# Designing a minibinder for a Bacteroidota haem-binding domain-containing protein

The target is a haem-binding domain-containing protein from Bacteroidota.

Target sequence: MKKKIIYGALLLLIAIQFVRPEKNQGLADTPNDVTHHIDVPESTLKILKTSCYDCHSNHTNYPLYSEIMPFGWFLADHVKDGKKHLNFSDFSKYTKKKIDHKLEETAEEVEKHEMPLSSYLIMHSEARLNESQTQEIIEWVNRERAKLQASGL

Starting binder: GPPSPREHERRMRRELEIMAGPLLVVMQAMHAMREDAAEAQGLPPPPLFTREEAFSFFAQYFPNLFKSPEFLEIMDKAYEIYLRVMRSD

Here is the predicted structure of the unmutated complex.
């Protein structure tokens, strides 16, 4: 009886490999990208691409483990949720006020070490922000928010 | 607002356990198949997989994943659960 449950679970594990999530393979480098709407230094952009863009842009670099379910489902959910809250590829649709708000949230999440998510970092240790990278993001946010406020939100 | 540090920790633990599940299922199924083979031949039940045997089996098919310290944590969690479940039964 326990063997029937185990074999059933194995068959289910095999079957779920055929339930494939839609891949996020759009164009990231377009005029809608954050780099065309506010100033993003090259060093800051490198940090954003390494730590944020897989879940917060229109293009995800898919690691090999994501081809195995449920790992692929977890990544797809993170991408869907991340893009819903903040999409660095979709800045052309934001007003100055909304950009200011999204930048504020970015700095808060990074400062409190709540992003990138710990569950994401389990399989992507390279996305972890060190203290220097955290400070660079916060300082970048503060500079760009100051420019937005000076321009008359 | 953003999730609290405690909420992040709970989410991480849950996702780690879910990621360990497929590995646990494979280990249990492989052992069950070994038990069936031994019974068919009139042999005593085989011992549980050692950690080395379990890790070597998965490393054979996913060698690049075994370079990730994070994946090794998932494997260790899965093996720990495997021992607990198989010894209690």
């Amino acid at each position: 009886m326990k063997k029937k449950i185990i074999y059933g679970a194995l068959l289910l594990l095999i079957a779920i490999q055929f339930v494939r999530p839609e891949k996020n393979q759009g164009l990231a480098d377009t005029p809608n990208d954050v780099t065309h709407h506010i100033d993003v230094p090259e060093s800051t952009l490198k940090i954003l691409k390494t730590s944020c863009y897989d879940c917060h842009s229109n293009h995800t670099n898919y690691p090999l483990y994501s081809e195995i379910m449920p790992f692929g489902w977890f990544l797809a959910d993170h991408v869907k949720d991340g893009k819903k809250h903040l999409n660095f590829s979709d800045f052309s649709k934001y007003t100055k006020k909304k950009i200011d708000h999204k930048l504020e949230e970015t700095a808060e999440e990074v400062e409190k070490h709540e992003m990138p998510l710990s569950s994401y970092l389990i399989m992507h240790s390279e996305a972890r922000l060190n203290e220097s990278q955290t400070q660079e993001i916060i300082e970048w946010v503060n500079r760009e928010r100051a420019k937005l406020q000076a321009s008359g939100l | 607002g953003p999730p609290s540090p405690r909420e992040h920790e709970r989410r991480m633990r849950r996702e780690l356990e879910i990621m360990a599940g497929p590995l646990l299922v494979v280990m249990q199924a492989m052992h069950a198949m070994r038990e069936d083979a031994a019974e068919a031949q009139g042999l005593p039940p085989p011992p549980l997989f050692t950690r080395e045997e379990a890790f070597s089996f998965f490393a054979q098919y996913f060698p690049n994943l075994f370079k990730s310290p994070e994946f090794l944590e998932i494997m260790d969690k899965a093996y720990e659960i495997y021992l607990r479940v198989m010894r209690s039964d």

All structures and effects on binding described here are computed by a prediction model, not measured in a lab.

## 1. E70W

E70W makes the binder less likely to bind, by the model. In the starting design, E70 in the binder's fourth helix rests against target I122. Tryptophan might seem a natural partner for isoleucine, but the model cannot place this candidate reliably. The ring may be too bulky, though there are no dependable contacts to confirm that.

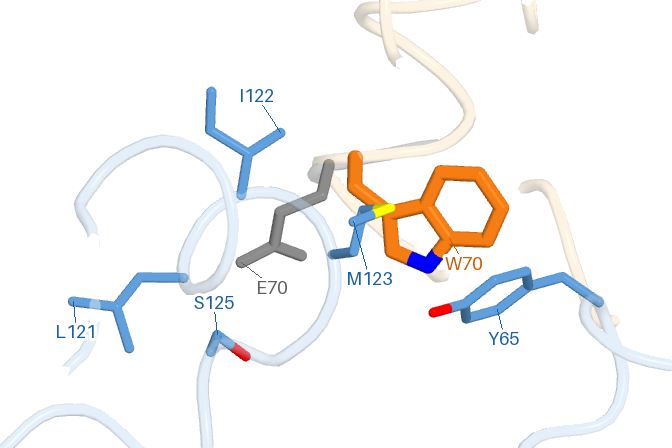
E70W near target I122 and M123, with the old side chain in gray, the new one in orange and target residues in blue. Here and below, any dashes link polar atoms that lie close in one sampled model; some don't hold up in repeat predictions, and the text doesn't count them.

## 2. F49M

With F49M, the predicted likelihood of binding is about the same. Neither phenylalanine nor methionine at this binder loop position touches the target consistently, so exchanging these hydrophobic residues probably matters little to the interface. F49 stays.

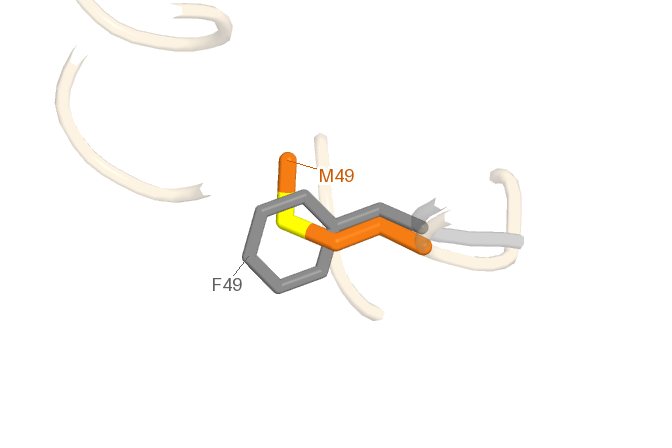
F49M, with no target residue near enough to be drawn.

## 3. E15P

The model rates the E15P candidate as less likely to bind. E15, in the binder's first helix, hydrogen-bonds to target S119, while the proline version has no trustworthy docked position. Proline cannot make that side-chain bond and also lacks the backbone NH a helix relies on, so either loss could be responsible.

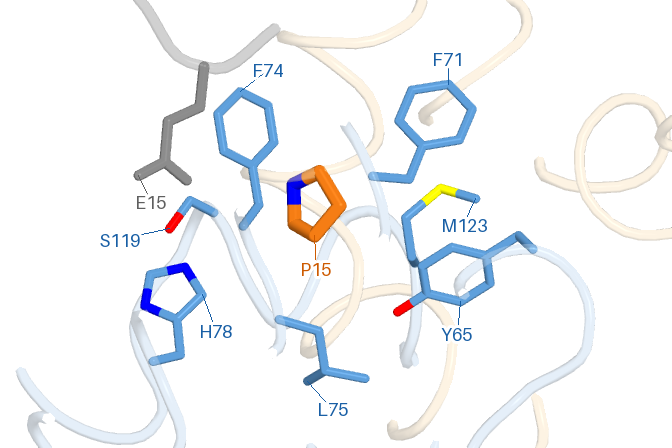
E15P overlaid on the earlier design's pose, near target F74, H78 and S119.

## 4. F62I

F62I is far more likely to bind, by the model, and becomes the best design so far. F62, in a binder loop, leans on target I68, yet the isoleucine replacing it has no consistent target contact in this candidate.

The gains appear along the binder's first helix, where R11 now meets target H78, M12 reaches target S119 and I18 touches target P70. Meanwhile, binder E15 loses its hydrogen bond to S119, and binder E70 leaves target I122. The smaller side chain may let the binder settle differently, but the contacts do not fully explain so large a gain.

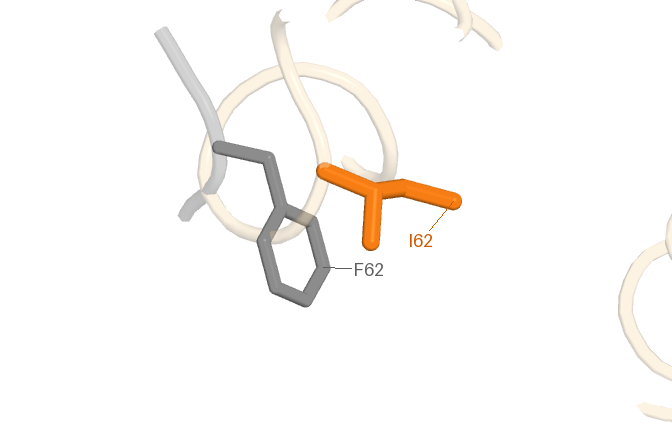
F62I, with the old binder overlaid on the new pose and no target residue close enough to show.

## 5. D36R

D36R leaves the binder far less likely to bind in the prediction. D36, in the first helix, forms a salt bridge with target K3 and a hydrogen bond with target Y7. With arginine, the model finds no convincing complex. The likely cause is charge reversal, which puts a positive side chain where the lysine had a negative partner.

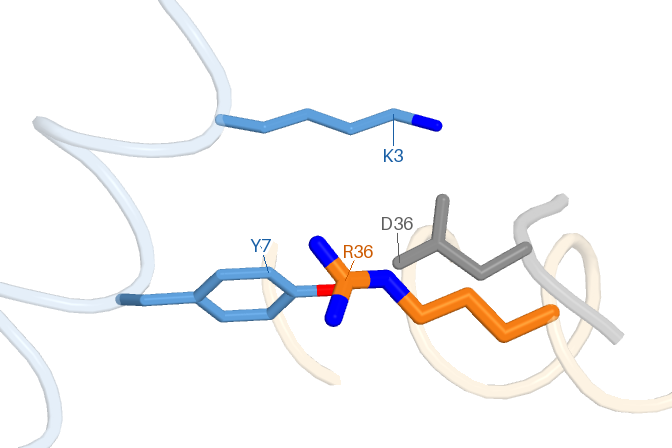
D36R overlaid on the earlier design's pose, beside target K3 and Y7.

## 6. M19Q

By the model, M19Q is much less likely to bind. M19, in the binder's first helix, lies against target F71 and F74, and the glutamine candidate cannot be docked with confidence. Glutamine is about as long as methionine, but its amide needs hydrogen-bond partners that phenylalanine rings supply poorly. This suggests the site needs a nonpolar side chain.

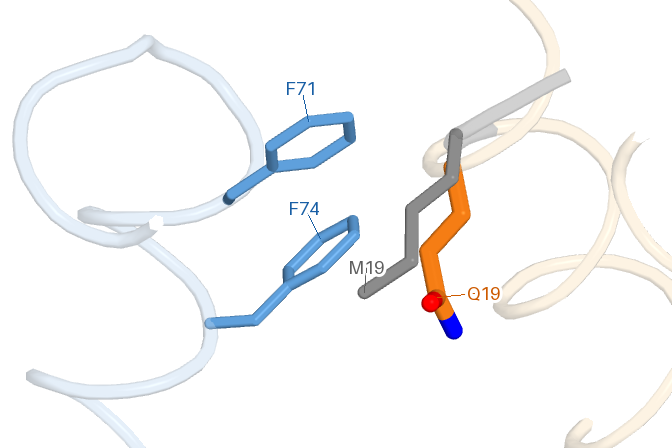
M19Q overlaid on the earlier design's pose, next to target F71 and F74.

## 7. M86F

The M86F candidate is about as likely to bind as the best design so far, according to the model. Both residues touch target I6 from the binder's fourth helix. This spot seems to accept either hydrophobic shape, with no evident reward for a ring, and M86 is kept.

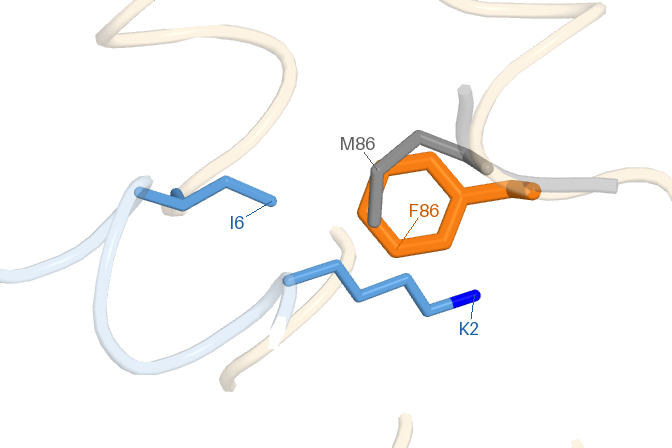
M86F with target K2 and I6.

## 8. H8R

H8R makes the binder more likely to bind, by the model, and is carried forward alongside F62I. At this point H8, in the first helix, simply rests on target L117. Arginine keeps that contact and adds salt bridges to target E109 and E114, plus a hydrogen bond to the E114 backbone.

Arginine plausibly suits both parts of this patch: its hydrocarbon stem can lie along the leucine while its positive tip reaches the glutamates. Histidine is shorter and mostly uncharged at neutral pH.

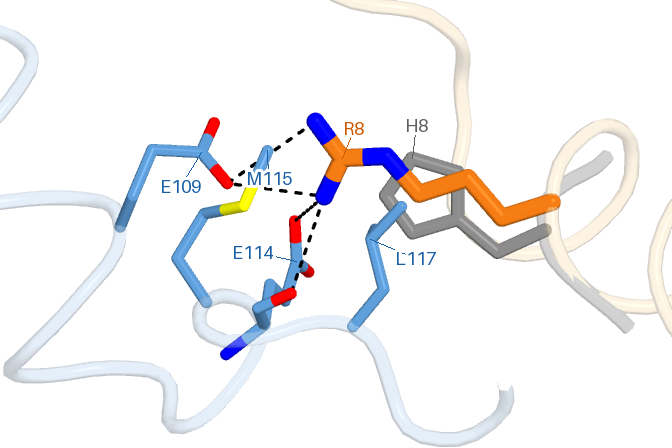
H8R among target E109, E114, M115 and L117.

## 9. M19F

With M19F, the model finds the binder less likely to bind. Phenylalanine keeps methionine's contacts with target F71 and F74 and also reaches target Y65 and M123. Elsewhere, binder E15 regains its hydrogen bond to target S119, binder P22 touches F71, and binder A32 makes a backbone hydrogen bond to target Y7. However, binder R11 loses target H78 and binder I18 loses F74.

The rigid ring may shift the helix, so that touching more of the target gives a poorer fit. Taken with M19Q, this suggests that the position needs flexibility as well as hydrophobicity. M19 stays.

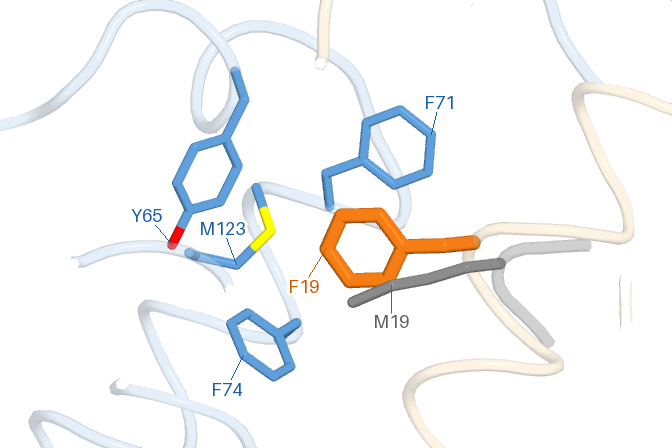
M19F against target Y65, F71, F74 and M123.

## 10. M33L

M33L leaves the modelled chance of binding essentially unchanged. Methionine and leucine both sit against target Y7 from the binder's first helix, and either seems able to offer the ring a nonpolar surface. The substitution is not kept.

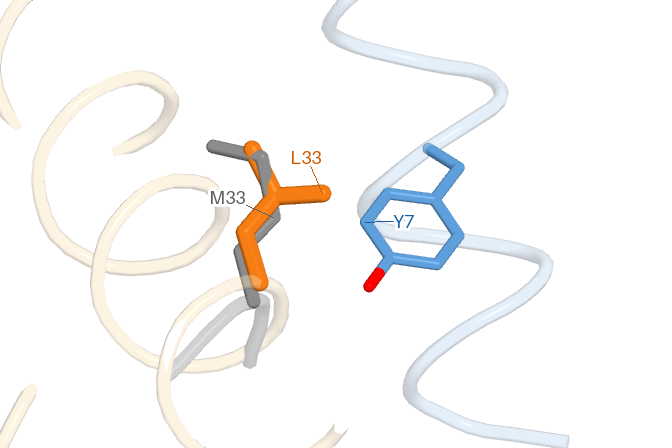
M33L beside target Y7.

## 11. N64A

The N64A candidate is less likely to bind, the model predicts. N64, in the binder's third helix, touches target M123 and hydrogen-bonds to its backbone. Alanine still touches M123 but has no side-chain group for that bond, which probably accounts for the decline.

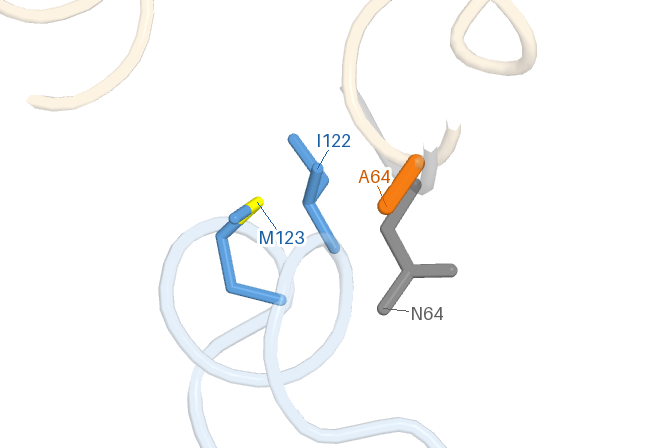
N64A near target I122 and M123.

## 12. R8Y

By the model, R8Y makes the binder less likely to bind. Tyrosine preserves the contact with target L117 but gives up the salt bridges to target E109 and E114 and the hydrogen bond to the E114 backbone. Histidine and tyrosine both reach the leucine and both trail arginine, so the charged tip appears to provide the advantage. R8 stays.

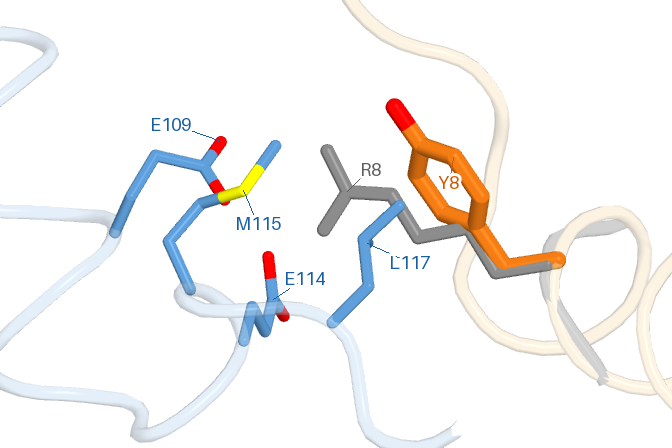
R8Y with target E109, E114, M115 and L117.

## 13. P22R

P22R is far less likely to bind in the model's estimate. P22, in the binder's first helix, fits against target L13 and P70, whereas the arginine candidate yields no reliable arrangement of the two proteins. A long, charged side chain is probably hard to accommodate against this close, nonpolar surface.

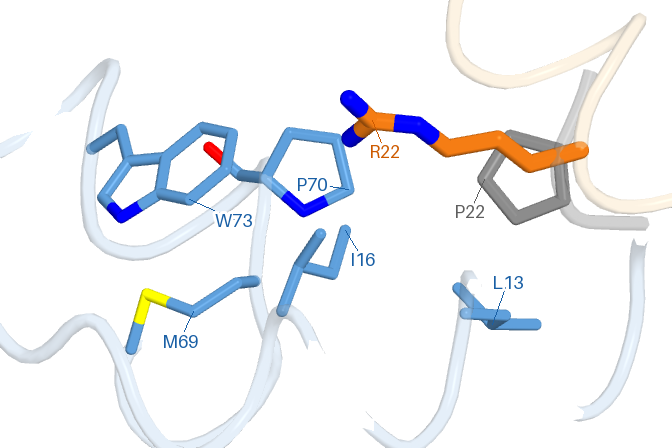
P22R overlaid on the earlier design's pose, near target L13, P70 and W73.

## 14. P22S

The model judges P22S more likely to bind, making it the best design so far. Serine only grazes target L13 and P70, where proline sat snugly. Elsewhere, binder A32 gains a backbone hydrogen bond to target Y7, and binder L65 comes to rest on target F71.

The benefit therefore seems indirect. Serine restores the backbone NH that proline lacks, which may let the helix sit better. Arginine has that NH too, so being small and uncharged probably matters as well.

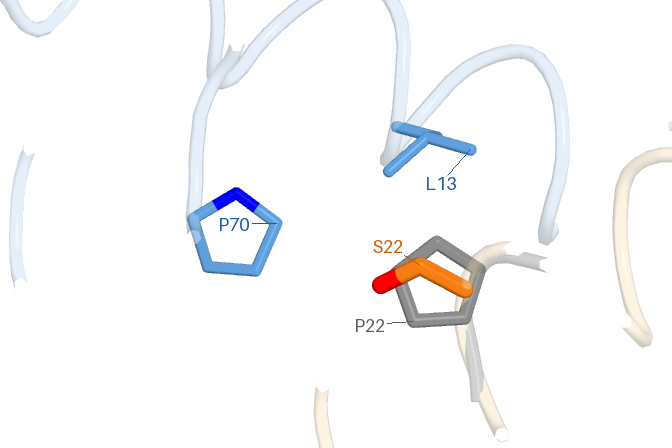
P22S beside target L13 and P70.

## 15. L65Y

With L65Y, the binder is less likely to bind, by the model. Binder L65, in the third helix, contacts target F71 and M123. Tyrosine keeps M123 but trades F71 for target I122.

Around it, binder L16 and S68 lose I122, and binder R8 loses its hydrogen bond to the target E114 backbone. New contacts from binder S22 and V25 to target L13, and a hydrogen bond from binder N64 to the I122 backbone, apparently do not compensate. The larger ring may displace neighbors that already fit well, and L65 is kept.

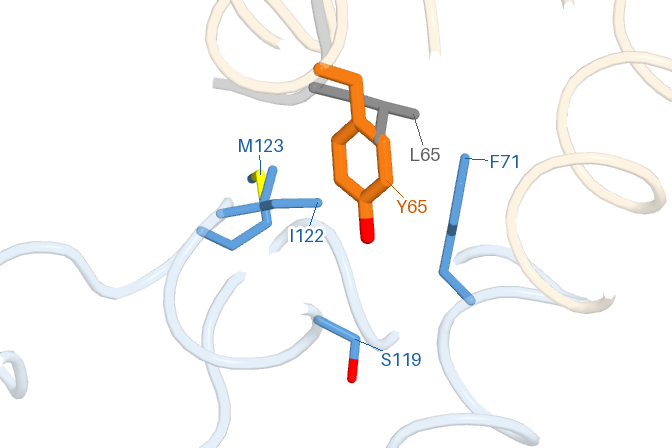
Binder L65Y among target F71, S119, I122 and M123.

## 16. Q28Y

Q28Y yields a candidate that the model considers less likely to bind. Both side chains touch target I6 from the binder's first helix. With tyrosine, however, binder V25 loses target L10, binder M86 loses I6, and binder M33 loses its backbone hydrogen bond to target Y7. The ring may prop the helices apart, so Q28 stays.

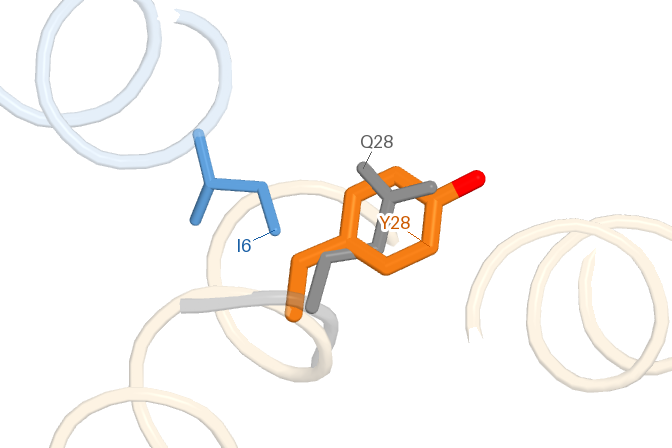
Q28Y next to target I6.

## What this target wants from a binder

The best design overall comes from candidate 14 and carries F62I, H8R and P22S. By the model, it is far more likely to bind than the starting design, and its interface is predicted with confidence.

Final binder: GPPSPRERERRMRRELEIMAGSLLVVMQAMHAMREDAAEAQGLPPPPLFTREEAFSFFAQYIPNLFKSPEFLEIMDKAYEIYLRVMRSD

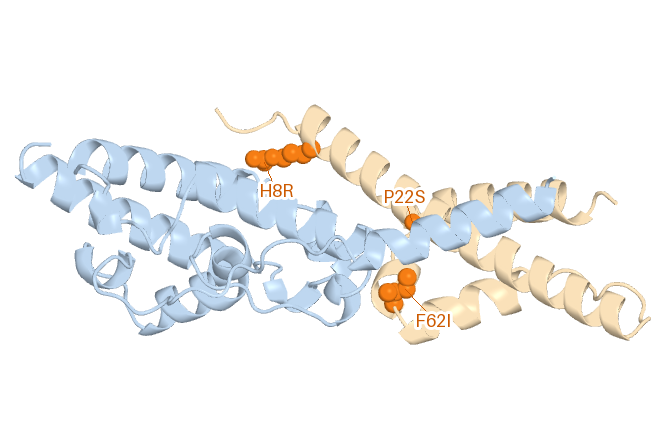
The whole final complex, with the target in pale blue, the binder in pale orange and the side chains that differ from the start as orange spheres.

The predictions favor a long first helix with complementary charges toward each end. At one end, binder R8 pairs with target E109 and E114, and binder R11 with target D81. At the other, binder E35 and D36 pair with target K3. Between them, they favor flexible, nonpolar M19 against target F71 and F74, and a small residue such as serine at binder position 22. Binder E15 hydrogen-bonds to target H78 in the final design, while binder V25 and A29 cover target L10.

Beyond that helix, the predictions favor moderately sized hydrophobic residues at binder positions 62 and 65, where isoleucine and leucine both touch target F71 in the final complex. They also prefer asparagine to alanine at binder position 64, beside target M123, although its hydrogen bond is not seen in the final design. Binder positions 33, 49 and 86 tolerate the hydrophobic swaps tried.

The predictions argue against proline at binder position 15, arginine at 22 or 36, glutamine at 19, and the aromatic replacements tried at 8, 19, 28, 65 and 70. Even on this largely hydrophobic surface, they favor matched charges and side chains that leave their neighbors room to fit.